# A nanobody against Immunity protein 7

The binder covers a surface of β-strands and adjoining loops, mixing hydrophobic and charged side chains, on Immunity protein 7 of a polymorphic toxin system from Oryzihumus leptocrescens. All structures and binding effects here are computed rather than measured, and may be mistaken.

Target sequence: MPAGGHPDPTAYRAVEGRLRAATDRGAVLDDPSDTELLGLLEDIDAGEGSCLIVERLDDRSGQTYVQVLRTEADPGWEVEHRAGSPERHFHTVVGDIESAHHLVAGWALDRPDWLGSVPWTRVEFNP

Starting nanobody: QVQLVESGGGLVQPGRSLRLSCAASGYSYTPLVMAWYRQAPGKQRELVASILLTGTTNYADSVKGRFTISRDNGKNTVYLQMNSLKPEDTAVYYCNVGTGRYWGQGTQVTVSS

Predicted structure:
């Protein structure tokens, strides 16, 4: 059990799949809550870093994760997820932080609606 | 523009070692995932090793225990230490960073007696 007891609805934490989030500014959070994930994205929106990855640690290969990138050169929020191998890597772009958070938290907390909410394009790693 | 510069390939005898490096420039952030792929003649490109910003590493079964991936985030550089090289390791090795969009030009590794 993570420290901190019962989940708070406003600070909901993942209880399955054991997660690790990291940002390019050095933040690392194990089993981040919905609210903590939003906080990391808000930092990126404010210019405090550009990217976030959330990994499922039960896949010891490191091939199951979601990632977000937002830079000043590209105003869209790029979201990608890898589902176990390079052949199952998918990309989308969303226009606002609410949409990016919906995807990241939906993936992390295994919610039913995130995958179908946007069009995904498979990324080729066999050029 | 993002540029990837690979180095360290060459011709070596079986059992010897090589160390590959790939320096990424033009990035304004630390890459989330850095990886090495390889492609032998007539084969598909395959993942050799990857390292996530979280520190998690992955290796193809054929190289486990012989190859080590590492990264230096201060230099945006990824390394592949290749020990106990075998003829089967002969391939062009490609660096990959930036979510699969950026690839190096490749560096040839040839292992033969």
């Amino acid at each position: 059990m993570p420290a901190g007891g019962h989940p708070d609805p406003t600070a909901y934490r993942a209880v399955e799949g054991r997660l690790r989030a990291a940002t390019d500014r050095g933040a690392v959070l194990d089993d981040p809550s919905d609210t903590e994930l939003l906080g990391l994205l808000e930092d990126i929106d404010a210019g405090e870093g550009s990217c976030l990855i959330v990994e499922r640690l039960d896949d010891r290969s490191g091939q199951t994760y979601v990632q977000v990138l937002r830079t000043e050169a590209d105003p869209g929020w790029e979201v990608e997820h890898r589902a176990g191998s390079p052949e199952r890597h998918f990309h989308t772009v969303v226009g606002d932080i609410e949409s990016a958070h919906h995807l990241v938290a939906g993936w992390a907390l295994d919610r039913p609606d995130w995958l179908g909410s946007v069009p995904w394009t498979r990324v080729e790693f066999n050029p | 523009q993002v540029q990837l510069v690979e180095s360290g390939g060459g011709l070596v005898q079986p059992g010897r070692s090589l160390r590959l490096s790939c320096a990424a420039s033009g990035y304004s952030y630390t890459p989330l995932v850095m990886a090495w792929y390889r492609q032998a003649p007539g084969k598909q490109r395959e993942l050799v090793a990857s390292i996530l910003l979280t520190g998690t590493t992955n290796y193809a079964d054929s190289v486990k225990g012989r190859f080590t991936i590492s990264r230096d985030n201060g230099k945006n550089t990824v390394y592949l230490q290749m020990n106990s090289l075998k003829p089967e390791d002969t391939a062009v090795y490609y660096c990959n960073v930036g979510t699969g969009r950026y690839w190096g030009q490749g560096t040839q590794v040839t292992v033969s007696s």

Numbering is sequential along each chain and follows no antibody scheme. The nanobody's three binding loops, CDR1 to CDR3, all touch the target, as does its framework. Each variant is made from the running best, initially the starting design, and compared with it.

## The CDR1 and CDR2 face

What does Thr30Ala do in CDR1?

Result: Predicted affinity decreases sharply. Both side chains only graze target Asp24 and Cys51, so local contacts do not explain the drop. Elsewhere, framework Tyr37 and Leu47 lose contact with target Phe125 and Pro86, which may reflect a shift of the whole binder.

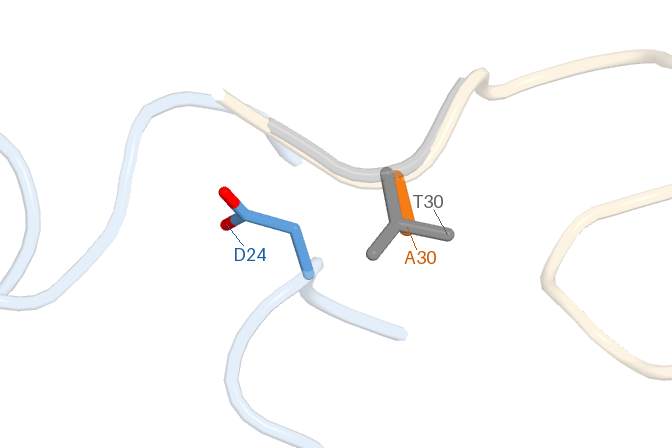
Thr30Ala near target Asp24, with the old side chain gray, the new one orange and target residues blue. Throughout, dashed lines are the polar contacts of just the one model drawn; the text goes by what most predictions agree on, which may be fewer bonds.

How does Ser50His fare in CDR2?

Result: It is predicted to be tolerated, with no clear gain, and is not kept. Serine hydrogen-bonds to target Gln63. Histidine rests against that residue and bonds instead to the backbone of target Ser61 and Gly62, plausibly an even trade.

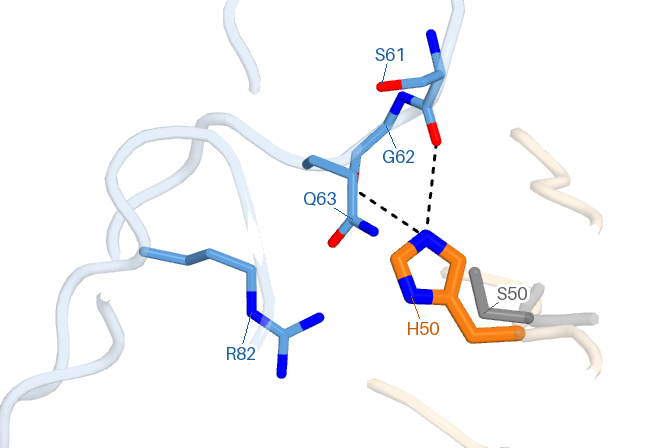
Ser50His with target Ser61, Gly62, Gln63 and Arg82.

What follows from Tyr29Val in CDR1?

Result: Predicted affinity is about the same, and tyrosine stays. Its ring lies against target Ser50, Cys51, Leu69 and Thr71, while valine reaches just Ser50 and Leu69. A smaller nonpolar contact seems sufficient here.

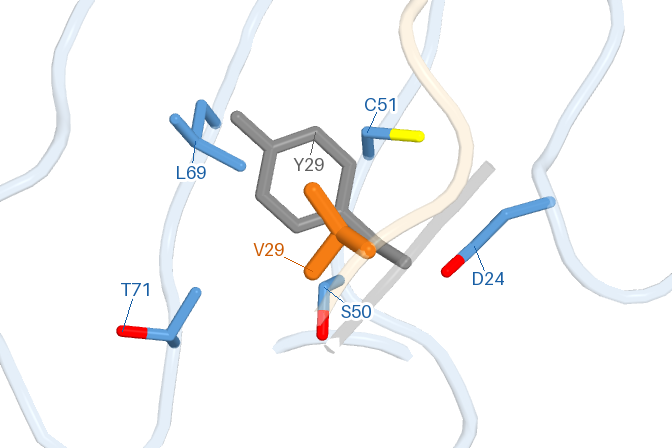
Tyr29Val with target Ser50, Cys51, Leu69 and Thr71.

How does CDR1 respond to Leu32Trp?

Result: The variant is inferior by the score. Leucine touches target Cys51, Leu52, Ile53 and Gln67. Tryptophan exchanges target Leu52 for Leu69 and adds a hydrogen bond to Gln67, but binder Thr99 loses its bond to target Glu80. Fitting the large ring may cost more than its contacts return.

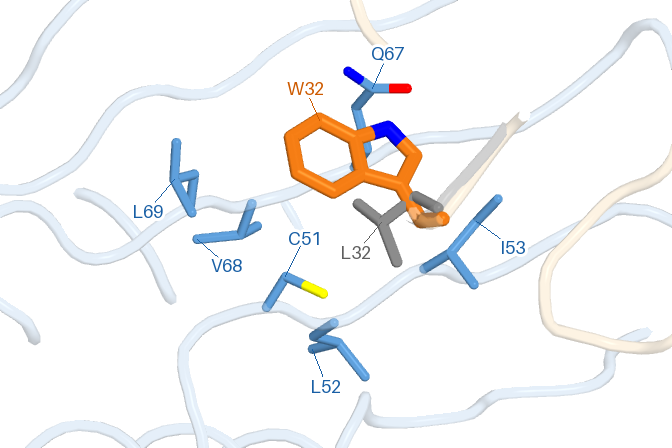
Leu32Trp with target Cys51, Leu52, Ile53, Gln67 and Leu69.

How does CDR1 respond to Leu32Ala?

Result: Predicted affinity increases, and this variant becomes the running best. Alanine keeps the contacts with target Ile53 and Gln67 and gives up Cys51 and Leu52, while binder Leu53 now reaches target Asp24. Taken with the tryptophan result, this suggests that a small side chain lets the loops settle better against the strands.

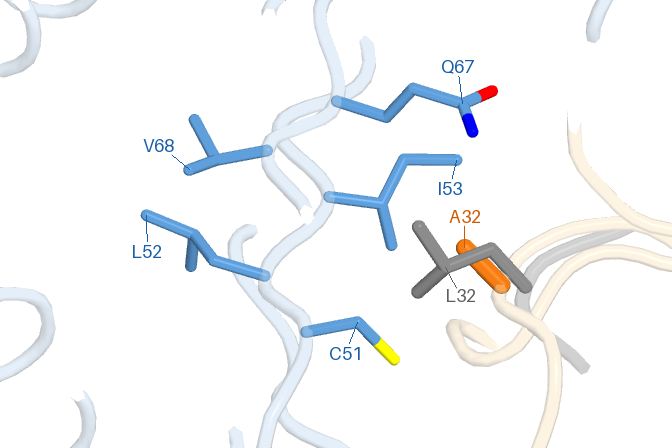
Leu32Ala with target Cys51, Leu52, Ile53 and Gln67.

## CDR3, position 33 and the acidic strand

With Ala32 in place, what does Arg101Ser do in CDR3?

Result: The substitution is computed to be neutral and is not carried forward. Arginine's salt bridge to target Glu78 gives way to a hydrogen bond from serine to the backbone of target Glu124. Binder Thr99 picks up a bond to Glu78, which may compensate.

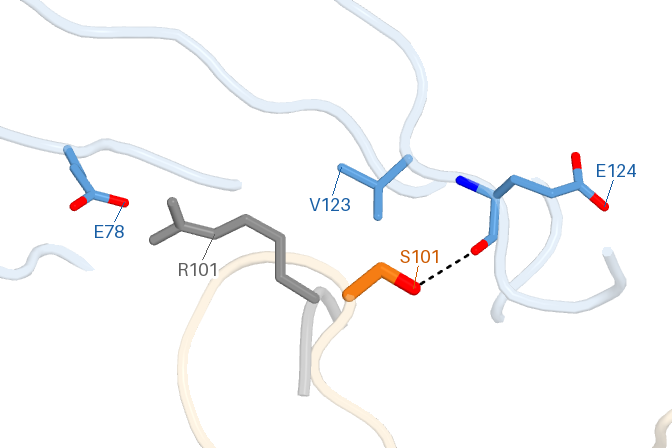
Arg101Ser with target Glu78, Val123 and Glu124.

What is the effect of Val33Tyr in CDR1?

Result: It is predicted to be severely damaging. Valine sits against target Tyr65, whereas tyrosine meets target Arg82 instead. Losing the hydrophobic contact is a likely cost, despite a new salt bridge between binder Arg101 and target Glu80.

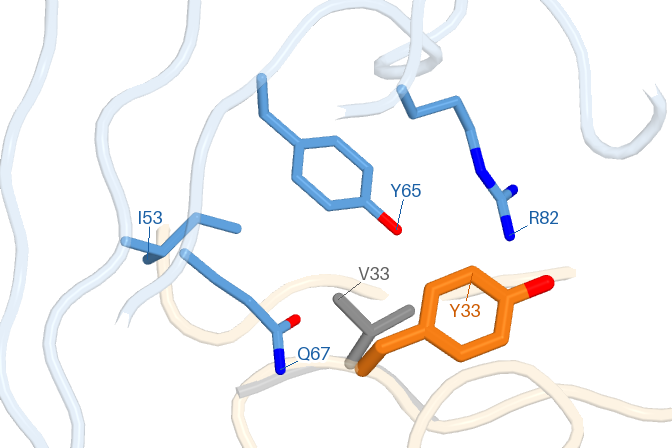
Val33Tyr with target Ile53, Tyr65, Gln67 and Arg82.

What happens with Thr99Arg in CDR3?

Result: This variant is far inferior by the score. Threonine touches target Glu80; arginine forms a salt bridge with it and extends to target His89 and Val123. However, binder Ser50 loses its bond to target Gln63, and binder Leu47 leaves target Pro86. The long side chain may gain its charge partner by displacing the binder.

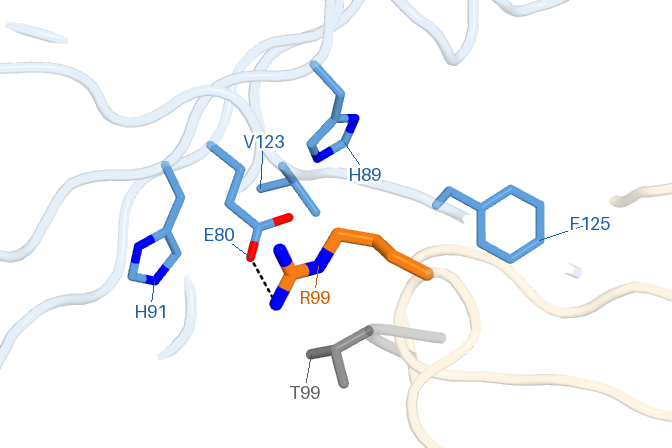
Thr99Arg with target Glu80, His89 and Val123, the old binder superimposed on the new pose.

How does Gly100Tyr fare in the same loop?

Result: It is predicted to be advantageous and joins Ala32 in the running best. Glycine only brushes target Val123 and Phe125. Tyrosine lies against both, as well as target His91 and Glu80, and its backbone hydrogen-bonds to Glu80. The ring probably covers nonpolar surface that glycine leaves open. Framework Tyr37 also gains a hydrogen bond to target Arg82.

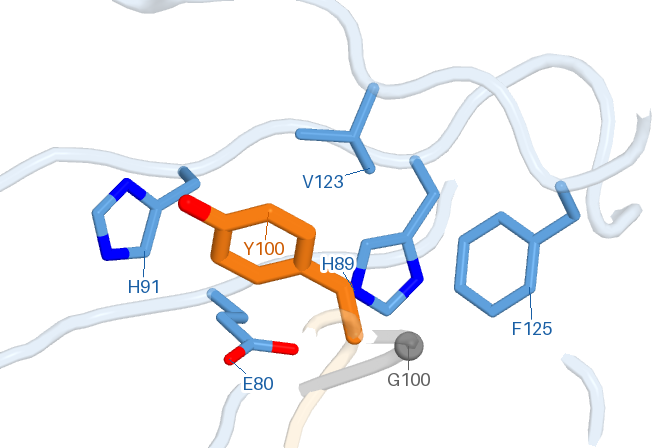
Gly100Tyr with target Glu80, His91, Val123 and Phe125.

What does Tyr100Pro do there?

Result: Predicted affinity decreases greatly, so tyrosine stays. Proline loses all of tyrosine's contacts and merely skims target Leu69. It has no backbone NH to donate, and its rigidity may distort the loop, since binder Gly98 also loses its backbone bond to target Gln67.

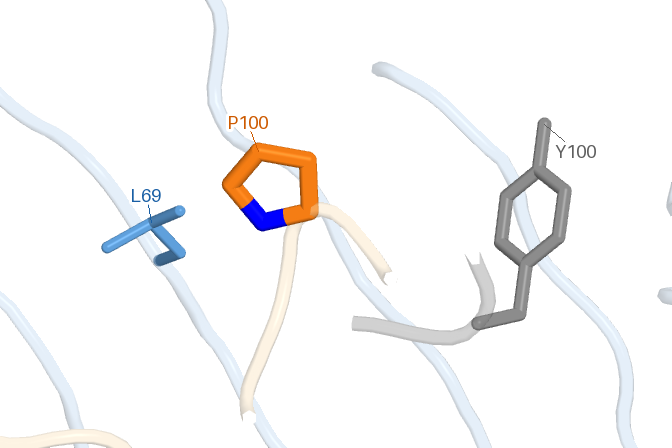
Tyr100Pro with target Leu69, the old binder superimposed on the new pose.

## The rim of the site

What comes of Thr57Tyr in CDR2?

Result: It is predicted to be tolerated, leaving the running best unchanged. Threonine scarcely reaches target Arg60 and Ser61, and tyrosine makes no lasting contact, so this position probably contributes little.

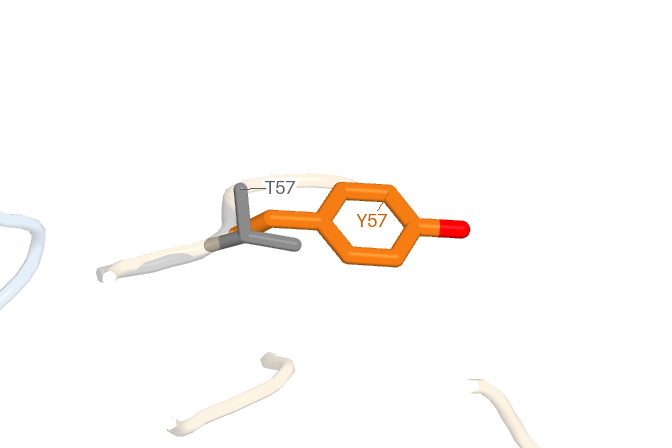
Thr57Tyr, with no target residue near enough to be drawn.

How does Tyr29Arg fare in CDR1?

Result: It is computed to be unfavorable. Arginine keeps target Ser50, Leu69 and Thr71, swaps Cys51 for Glu72, and bonds to the backbone of target Arg70. Meanwhile, framework hydrogen bonds to target Arg82 and Asn126 disappear. The tolerated valine also lacks the Cys51 contact, so the added charge or the distant losses are likelier causes.

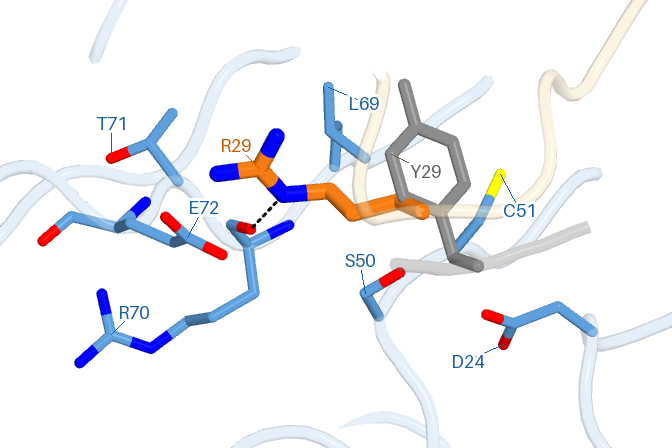
Tyr29Arg with target Ser50, Cys51, Leu69, Arg70, Thr71 and Glu72.

## Around target Glu55 and Tyr65

What does Thr56Phe do in CDR2?

Result: The substitution is computed to be strongly unfavorable. Threonine touches and hydrogen-bonds to target Glu55, while phenylalanine makes only glancing contact with target Glu55, Arg60 and Gly62. A nonpolar ring cannot replace the hydroxyl, which probably leaves the carboxylate short of a partner.

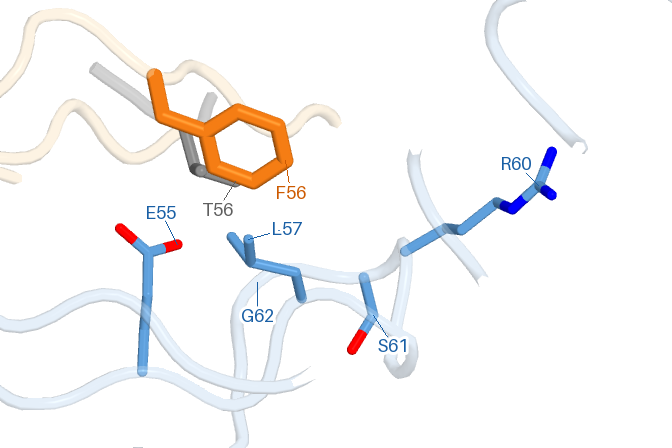
Thr56Phe with target Glu55, Arg60 and Gly62.

What is the effect of Val33Leu in CDR1?

Result: Predicted affinity decreases steeply. Valine's contact with target Tyr65 becomes marginal with leucine, and the framework loses hydrogen bonds to target Arg82 and Asn126. Both side chains are hydrophobic, so the difference is probably one of shape.

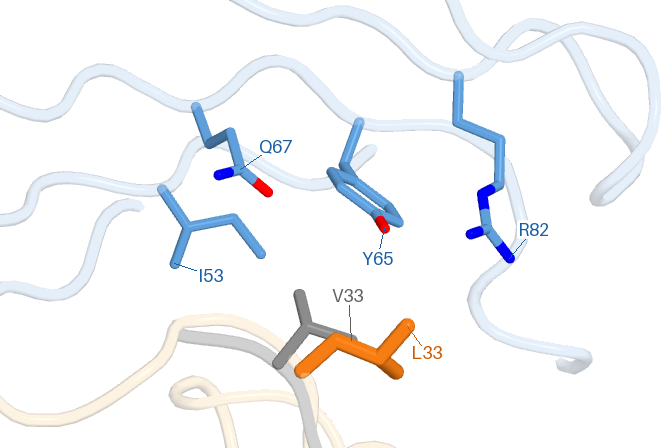
Val33Leu with target Ile53, Tyr65, Gln67 and Arg82.

How does CDR2 respond to Leu52Ile?

Result: By the score, the variant is inferior. Leucine nestles among target Ile53, Glu55, Gly62 and Tyr65, whereas isoleucine retains only Ile53 and Gly62. Branching nearer the backbone appears to fill this space less well.

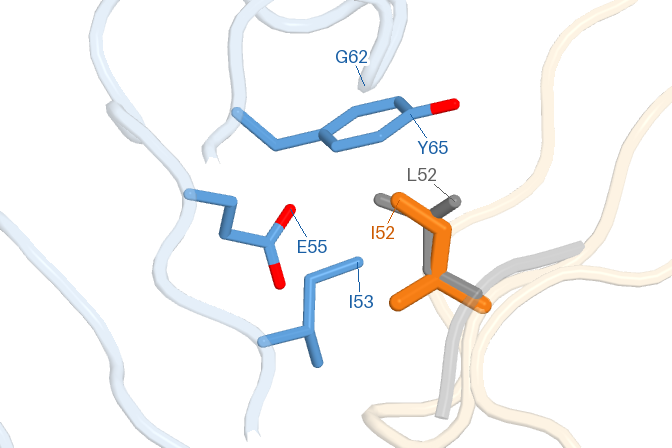
Leu52Ile with target Ile53, Glu55, Gly62 and Tyr65.

What does Val33Tyr do in the design carrying Tyr100?

Result: Predicted affinity is essentially unchanged, and valine stays. This time tyrosine preserves the contact with target Tyr65, touches target Gln67 and hydrogen-bonds to target Glu80. The two Val33Tyr variants differ only at binder position 100, suggesting that this residue influences where the ring can sit.

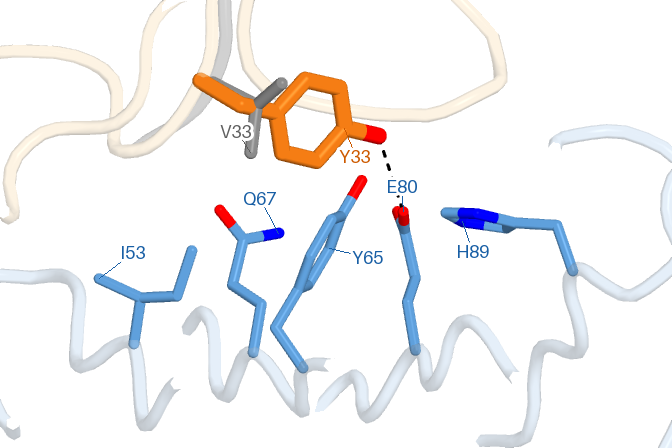
Val33Tyr with target Tyr65, Gln67, Glu80 and His89.

What happens with Leu52Phe in CDR2?

Result: It is predicted to be damaging. Phenylalanine meets the same target residues as leucine, so local contacts do not explain the outcome. Its bulk may nudge the binder, as CDR1 loses contact with target Cys51 and Asp24, and framework Arg45 loses its backbone bond to target Asn126.

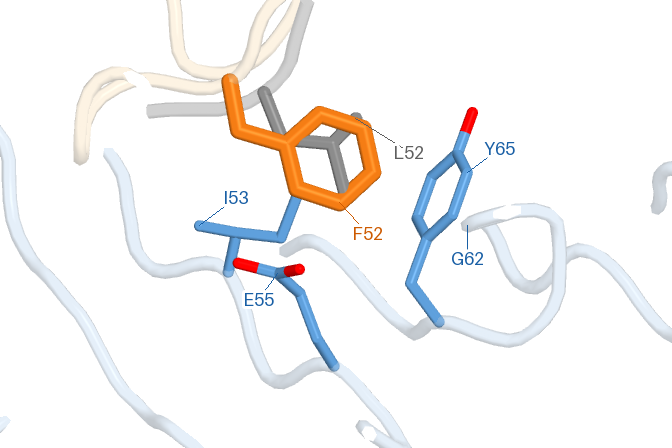
Leu52Phe with target Ile53, Glu55, Gly62 and Tyr65.

## The whole interface

The best design overall carries Leu32Ala and Gly100Tyr. It is far superior to the start by the score, and its interface is predicted with confidence.

Final nanobody: QVQLVESGGGLVQPGRSLRLSCAASGYSYTPAVMAWYRQAPGKQRELVASILLTGTTNYADSVKGRFTISRDNGKNTVYLQMNSLKPEDTAVYYCNVGTYRYWGQGTQVTVSS

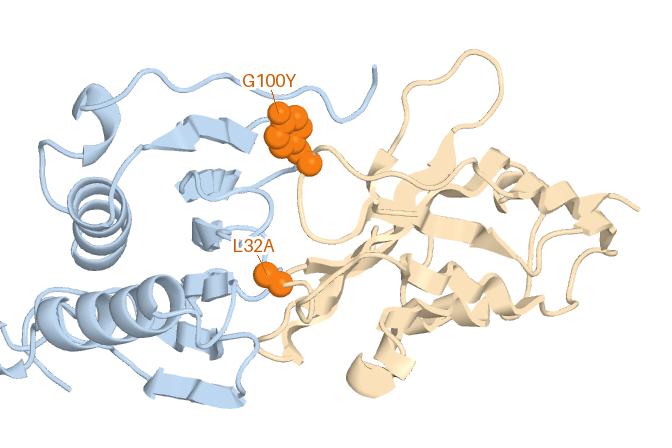
The final complex, with the target pale blue, the binder pale orange and the side chains from Leu32Ala and Gly100Tyr as orange spheres.

The predictions favor a small side chain at binder position 32, against target Ile53, and tyrosine at 100, against target His91, Val123 and Phe125. Around target Tyr65 they favor keeping binder Val33 and Leu52, with the hydroxyl of Thr56 bonded to target Glu55. Binder Thr30 is preferred to alanine, and position 29 accepts uncharged tyrosine or valine. Framework Tyr37, Gln44, Arg45, Leu47 and Trp103 also carry the modelled interface, though no variant tests them.

The predictions disfavor bulk at binder position 32, leucine at 33, isoleucine or phenylalanine at 52, phenylalanine at 56 and proline at 100. They also count against arginine at 29 or 99, where a new polar bond comes with contacts lost elsewhere.